Side-chain swaps in a minibinder against a peptidase C39 domain protein

The target was a peptidase C39 domain-containing protein from Methylophaga, possibly a single domain of it. Its binding site was a largely helical surface bordered by loops.

Target sequence: MNSQSNYWAIVQEETTGCGIAACANLAQISYAEAKQLANSLGIYAEDKRLWSETAHIRQLLSALNIAASKKQTAFDSWDKLPEKALIALKWREKSGNAFWHWAVFIRQGNDAIVIDSAQRLKSPIRTDFGRMKPKWFIEVE

Starting minibinder, 66 residues: MPKTLSPDELRALLREIIERRGVPSFIAASAVLRREARRDGNRELYQGAVRAVDEWDRERRAARRQ

Computed backbone of the complex, before any changes:
Amino acid sequence: MNSQSNYWAIVQEETTGCGIAACANLAQISYAEAKQLANSLGIYAEDKRLWSETAHIRQLLSALNIAASKKQTAFDSWDKLPEKALIALKWREKSGNAFWHWAVFIRQGNDAIVIDSAQRLKSPIRTDFGRMKPKWFIEVE
Amino acid sequence: MPKTLSPDELRALLREIIERRGVPSFIAASAVLRREARRDGNRELYQGAVRAVDEWDRERRAARRQ
């Protein structure tokens, strides 16, 4: 595989910015641009709803003219994922409330990556599929 | 063959995308234009879409101070 240079992998620039970064990665714009758009819509990285509900990320994708499935589909296996998806990593439940870490799955032919914007990673492009356990996904076009 | 568009031409194109696609801002319109430019292999248009947002944002901030 010689062409993954077609994707810019955006690292989040705020501690709780994975939802904004996921949209930046899907739209192929900078984190700063995605943040400015999000903030103009009243969406802020520190708002817990960005990683505990889907409404804010869906609003941001809609503003970017990116279609997302209304279905939240339980993860089964990596080979059954669509070509492009938002995935929920690091699923946690606390007192009946769920929260997660957003990442982006991209498949091109037989090659697949997860773009994980977390600041602590050595690289935002991950292929260590056995170490990632998505809970569910949302198909993105 | 498209050459470099002027700043005014790029801005007009972005306004047209706002109207045609119903996106809320120049950033969103630029994202649409960048995806189209990348699909078409048009690097100059892609880079123009990036610059137009930067220029628009600078002008918008300057106008707000008045």

The binder initially leaned on its second helix. There, P24 rested on target A63 and I27 on target E33 and Q36, while R34 formed a salt bridge with target E33. Binder R35 hydrogen-bonded to the target backbone at L64 and N65, and R38 did so at N6. In the third helix, binder D54 lay near the like-charged target E33.

All structures and binding effects described here were computed predictions, not experimental findings. Each round altered the parent, meaning the best binder so far, and swaps were carried forward only where stated.

1. The first round swapped E to R at position 19 and Y to F at position 46. In helix 1, E19 had no steady target contact; in helix 3, Y46 grazed target Q28. The predicted outcome was a gain in binding. R19 found no partner, but F46 settled against target W8, and binder R35 gained contact with target I66. Losing the hydroxyl may have favored aromatic packing, although neither swap was tested alone. Both were kept.

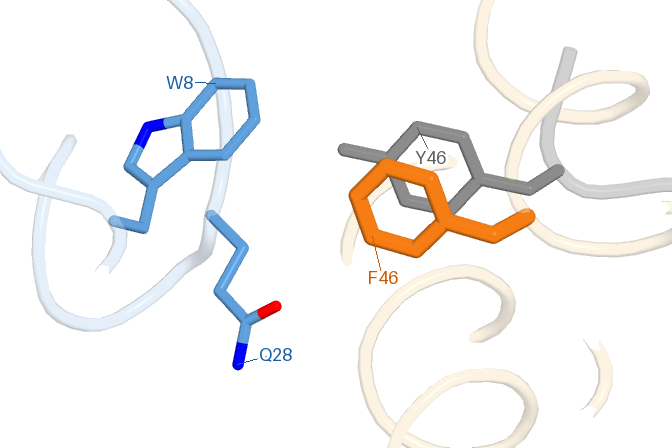
Y to F at position 46, with the old side chain gray, the new one orange, and target W8 and Q28 blue. Only one of the repeated predictions is pictured each time, with dashes for its possible hydrogen bonds; the discussion ignores those that don't recur across predictions.

2. Next came L to A at position 10 and A to E at position 12, both helix 1 sites without steady target contact. The variant's predicted affinity sank below the parent's. Neither new residue engaged the target, so contacts did not explain the result; removing leucine may have weakened the binder's own core.

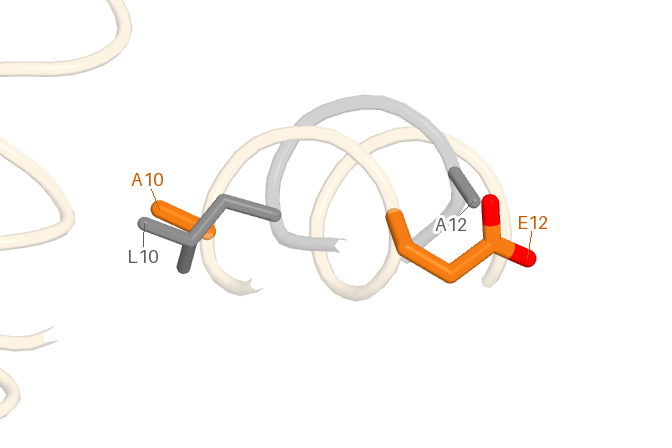
L to A at position 10 and A to E at position 12, with no target residue near enough to draw.

3. Helix 2 was altered by A to L at position 31 and R to L at position 34. A31 had brushed target A27, I29 and L64; R34 had paired with target E33, touched I29 and hydrogen-bonded to the Q28 backbone. The modelled grip was greatly loosened, and no reliable pose emerged. Crowding or the missing salt bridge could have been responsible.

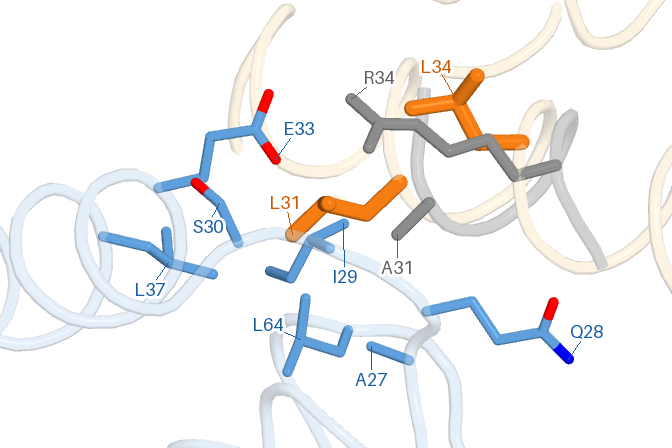
A to L at position 31 and R to L at position 34, overlaid on the parent's pose near target A27, I29, E33 and L64.

4. This round combined V to E at position 32, which lay against target N65, with R to L at position 34, the partner of target E33. The binder's predicted hold was far weaker, with no dependable placement. Leucine could not pair with an acid, and glutamate may have been costly to bury.

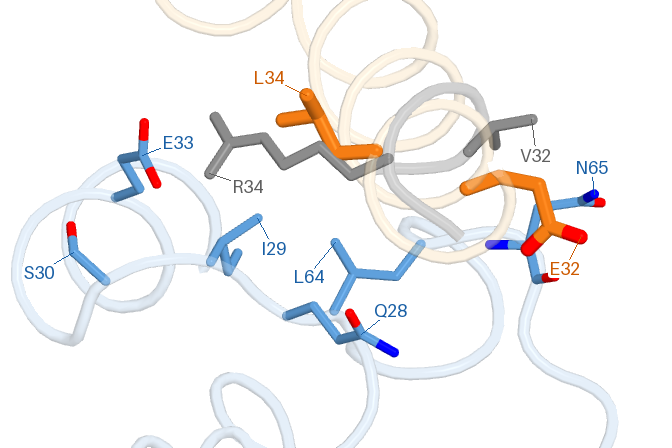
V to E at position 32 and R to L at position 34, overlaid on the parent's pose near target E33 and N65.

5. The swaps were R to E at position 35 and F to I at position 46. R35 had touched target A27 and I66 and bonded to the L64 and N65 backbone; F46 had met target W8. The modelled complex seemed far more loosely bound, its geometry uncertain. One likely reason was that glutamate's side chain could not donate hydrogen bonds to backbone carbonyls.

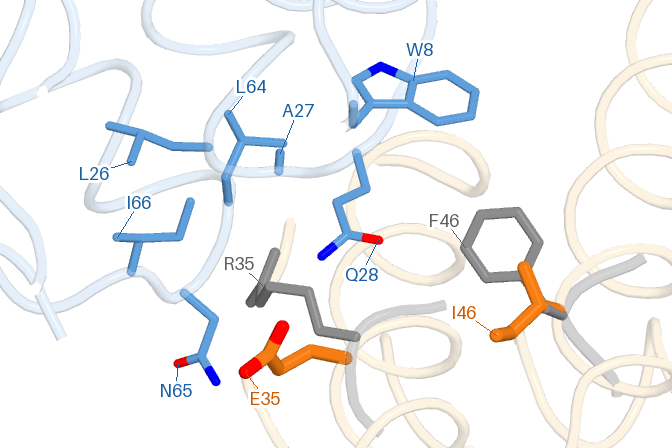
R to E at position 35 and F to I at position 46, overlaid on the parent's pose near target W8, L64 and N65.

6. Helix 2 received S to T at position 25, which skimmed target L37, and R to K at position 35, which bonded to the target backbone. The computed outcome was a large loss of binding, without a trustworthy pose. Lysine preserved the charge, so arginine's broader, multi-donor tip may have mattered, though threonine could also have contributed.

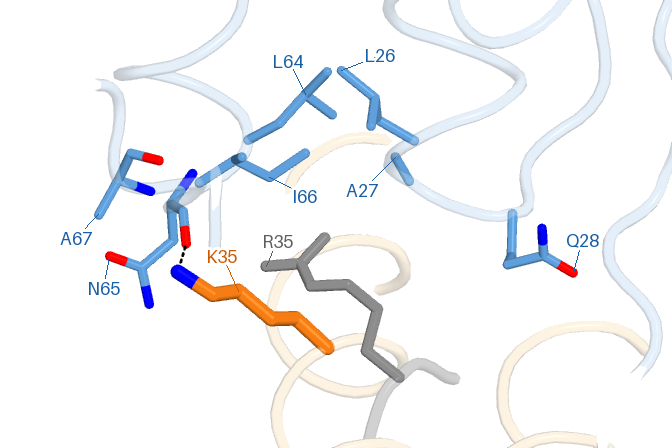
R to K at position 35, with target A27, L64, N65 and I66.

7. Here R to L at position 34 accompanied V to A at position 53, in helix 3. Both old residues had contacted target E33. Predicted affinity fell far below the parent's, and the binder could not be placed reliably. Removing both a countercharge and a packing neighbor probably left that glutamate poorly matched.

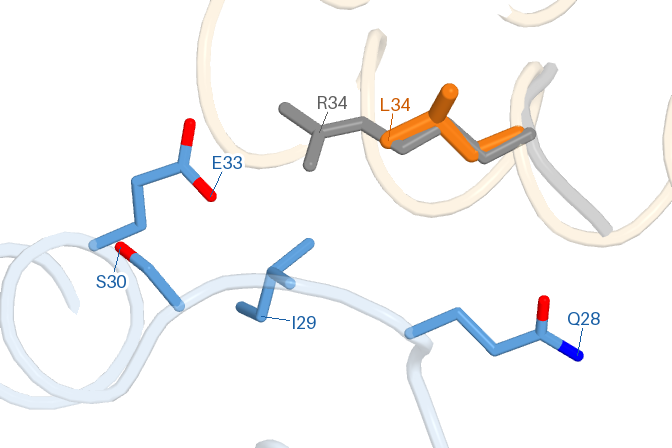
R to L at position 34, overlaid on the parent's pose near target Q28, I29 and E33.

8. The binder was altered by R to M at position 34, which paired with target E33, and R to Q at position 60, which hydrogen-bonded to target Q36 from helix 3. Its predicted grip slackened sharply, leaving no clear pose. Methionine offered length without charge, and glutamine may have been too short to preserve the hydrogen bond.

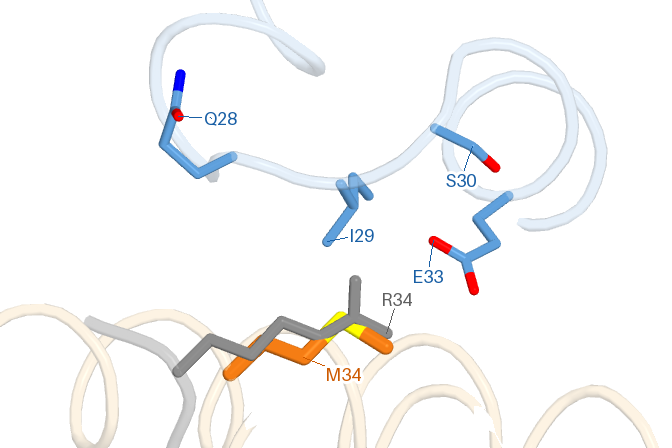
R to M at position 34, with target Q28, I29 and E33.

9. This round made R to E at position 21, which grazed target N65 from helix 1, and P to Q at position 24, which rested on target A63. The variant's modelled hold was much weaker, and its contacts were unresolved. Proline may have shaped the start of helix 2, but the charge reversal offered another explanation.

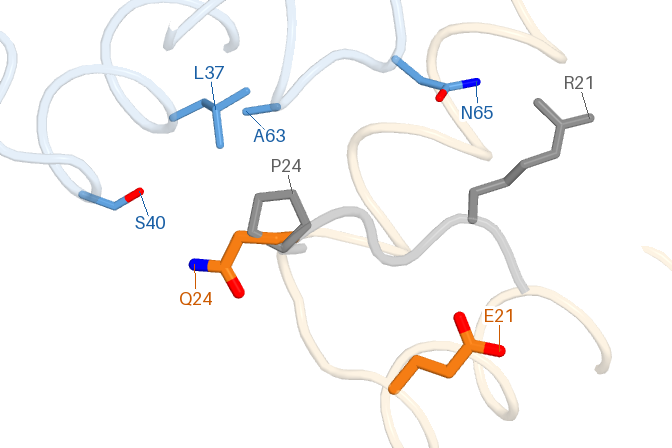
R to E at position 21 and P to Q at position 24, overlaid on the parent's pose near target A63 and N65.

10. The swaps were A to E at position 12, which had no steady target contact, and S to E at position 25, which skimmed target L37. The modelled complex seemed far more tightly bound. Neither glutamate held a steady contact, but the interface shifted: binder V23 met target Q36, P24 moved from target A63 to S40, and I27 added target L37. Binder R38 lost its bond to target N6, and F46 left target W8. Glutamate near the start of helix 2 may have stabilized that helix, although neither swap was isolated. Both entered the new parent.

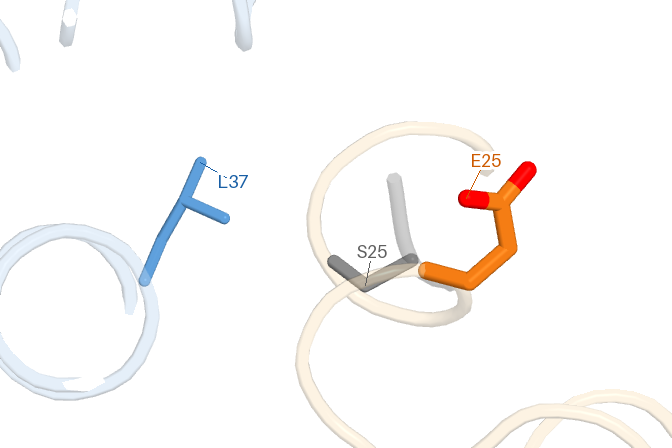
S to E at position 25, with target L37.

11. Next came R to Y at position 35, still bonded to the backbone of target L64 and N65, and R to Q at position 38, now against target Q28. The predicted outcome was a steep loss of binding, with no settled pose. A rigid tyrosine ring probably could not reproduce arginine's hydrogen bonds, and the pair also removed positive charge.

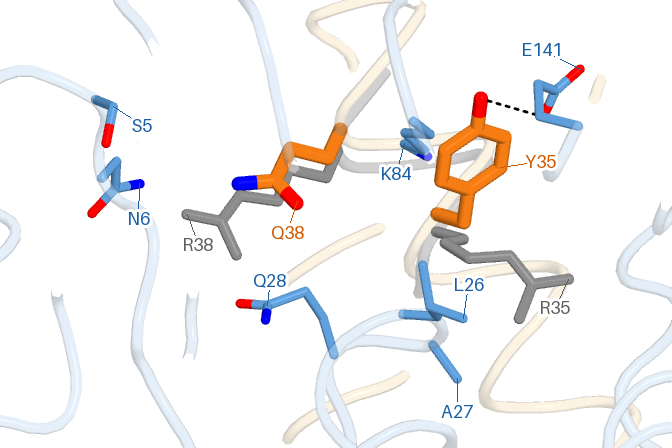
R to Y at position 35 and R to Q at position 38, with target N6, L26, A27 and Q28.

12. This round joined I to L at position 27, nestled against target E33, Q36 and L37, with R to Q at position 35, the donor to the target backbone. Affinity was predicted to drop far below the parent's, and placement became uncertain. Altered branching or glutamine's shorter reach could have spoiled the fit.

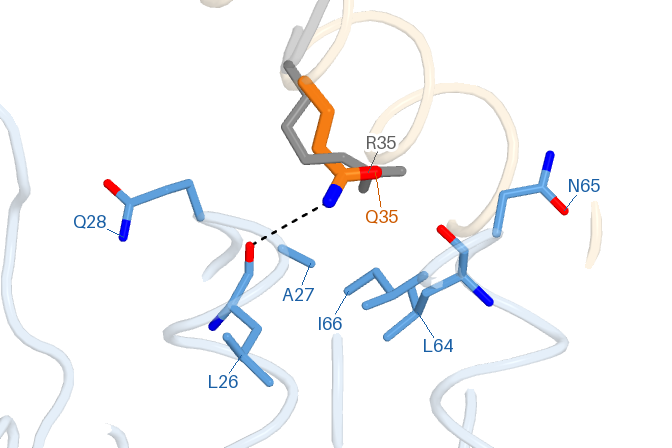
R to Q at position 35, with target A27, L64, N65 and I66.

13. The same sites, with the same target partners, received I to P at position 27 and R to E at position 35. The computed grip was greatly loosened, and no credible arrangement emerged. Proline may have distorted helix 2, while glutamate was probably ill suited to the target's backbone oxygens.

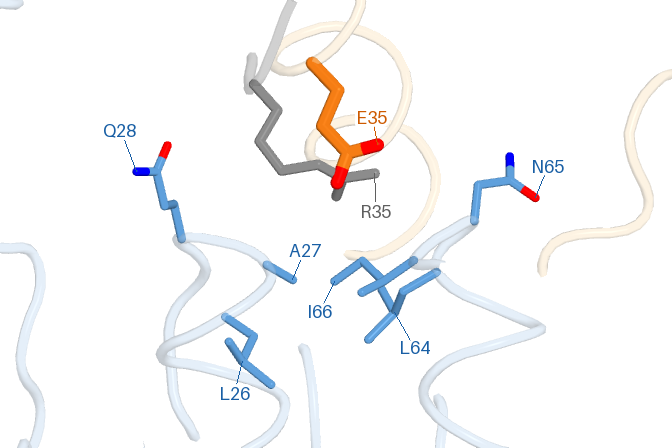
R to E at position 35, overlaid on the parent's pose near target L64, N65 and I66.

14. The swaps were S to A at position 30, which lightly touched target E33, and R to I at position 34, which formed the salt bridge with it. The predicted hold was far weaker, without a reliable pose. Like leucine and methionine, isoleucine supplied no countercharge, a plausible common cause.

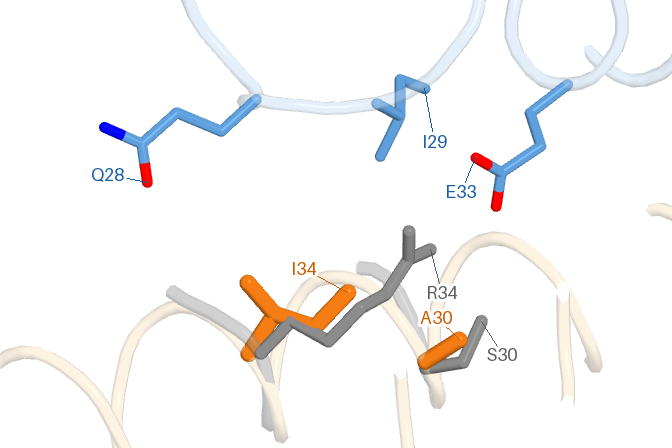
S to A at position 30 and R to I at position 34, overlaid on the parent's pose near target Q28, I29 and E33.

15. Here I to M at position 27 accompanied W to F at position 56, in helix 3. Both old residues had pressed against target E33 and Q36, with I27 also reaching target L37. The modelled complex seemed much more loosely bound, its contacts undefined. A more flexible chain and a smaller ring may have covered this patch less well.

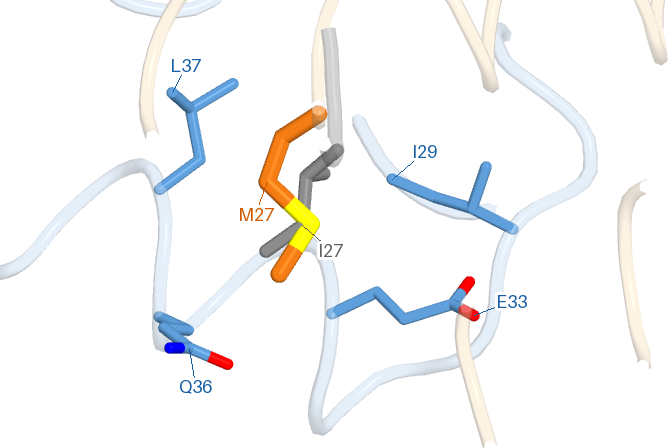
I to M at position 27, with target E33, Q36 and L37.

16. This round paired L to I at position 13, a helix 1 site without steady target contact, with R to L at position 34, the partner of target E33. The predicted outcome was a large loss of binding and an uncertain pose. The missing salt bridge was again the simplest inference, though internal packing might also have suffered.

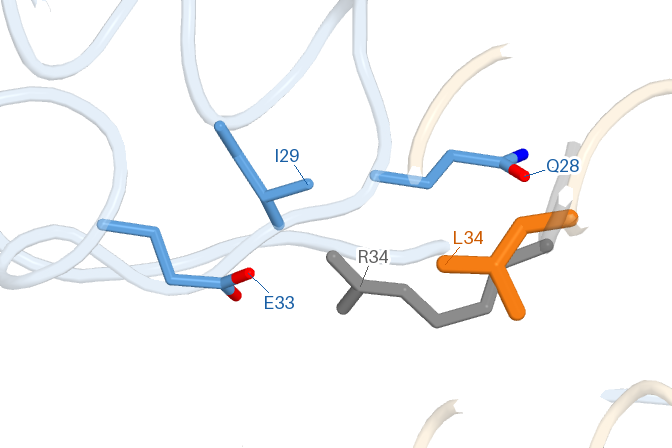
R to L at position 34, overlaid on the parent's pose near target Q28, I29 and E33.

17. Helix 2 received P to S at position 24, which lay on target S40, and R to T at position 38, which lay on target Q28. Computed affinity sank far below the parent's, with no dependable placement. Small polar replacements may have weakened packing at both ends of the helix.

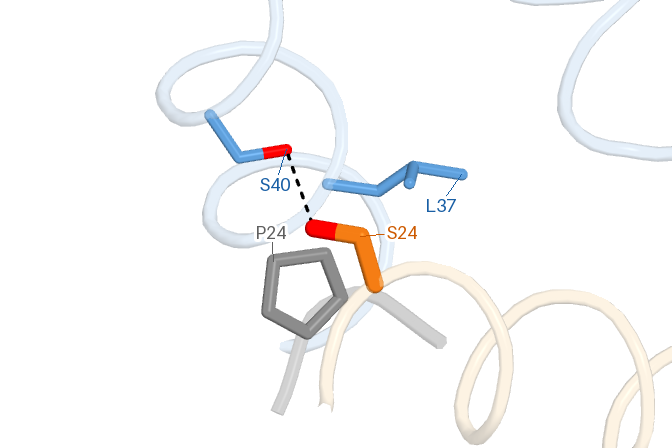
P to S at position 24, with target L37 and S40.

18. The binder was altered by G to A at position 41, a loop site without steady target contact, and V to T at position 53, which touched target E33. Its predicted grip was greatly loosened. Yet T53 still met target E33 and A41 remained unengaged, so contacts gave no explanation. The loop may have needed glycine's flexibility, or position 53 a nonpolar side chain.

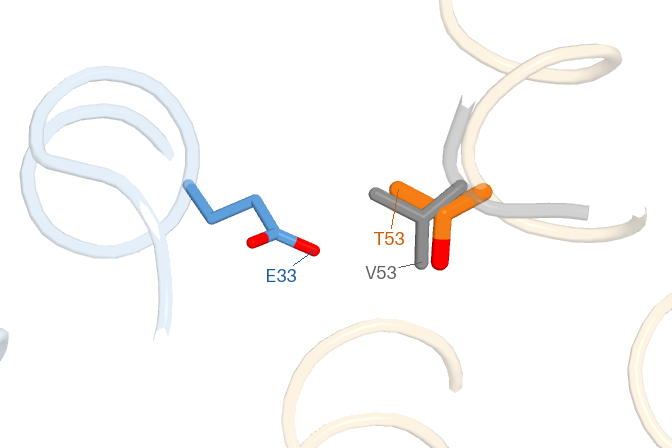
V to T at position 53, with target E33.

19. The swaps, both in helix 2, were S to D at position 30, which brushed target E33, and D to Q at position 40, which had no steady target contact. The modelled hold was far weaker, and the pose was unresolved. The new aspartate may have repelled target E33, though its effect was not isolated.

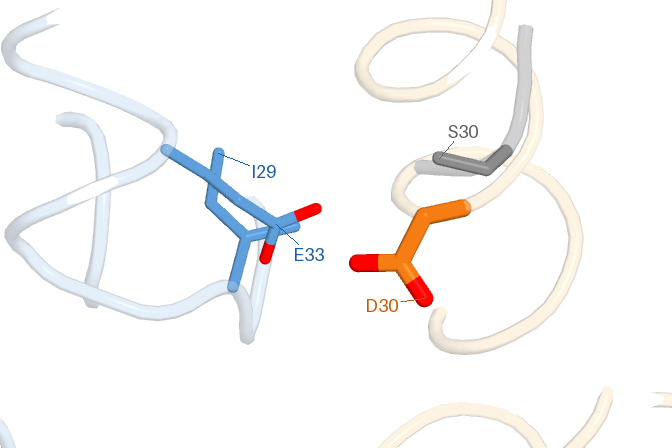
S to D at position 30, with target I29 and E33.

The best design came from round 10 and was predicted to bind far better than the start, with a confidently modelled interface. It carried A to E at position 12, E to R at position 19, S to E at position 25 and Y to F at position 46.

Final sequence: MPKTLSPDELRELLREIIRRRGVPEFIAASAVLRREARRDGNRELFQGAVRAVDEWDRERRAARRQ

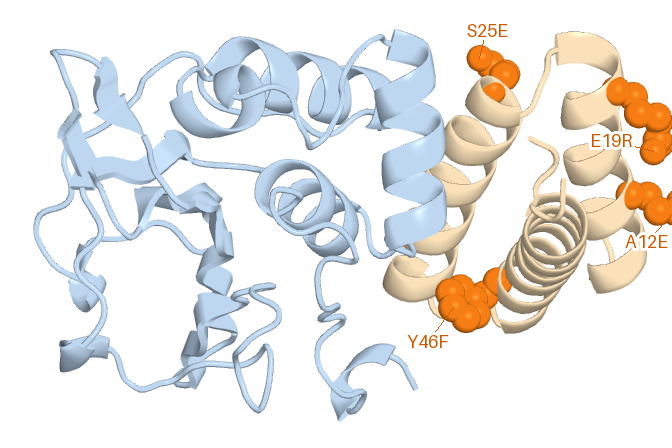
The final complex, with the target pale blue, the binder pale orange and side chains that differ from the start as orange spheres.

The predictions favored a binder with two arginines on helix 2: R34 to pair with target E33, and R35 to hydrogen-bond to the backbone of target L64 and N65 while lying against A27 and I66. Around them, nonpolar binder residues V23, P24, I27, V53 and W56 covered the target's helical patch of E33, Q36, L37 and S40, and the long side chain of binder R38 rested on target Q28. The retained swaps all lacked steady target contact in the final model, suggesting that the room for improvement lay around this core.

The predictions disfavored variants with a nonpolar residue at binder position 34, any tested replacement at 35 (even lysine), an acid at 30, or reshaped side chains at 24, 27, 38, 53 or 56. Because swaps always came in pairs, these preferences were best supported at positions 34 and 35, where predicted binding fell repeatedly whatever the accompanying swap.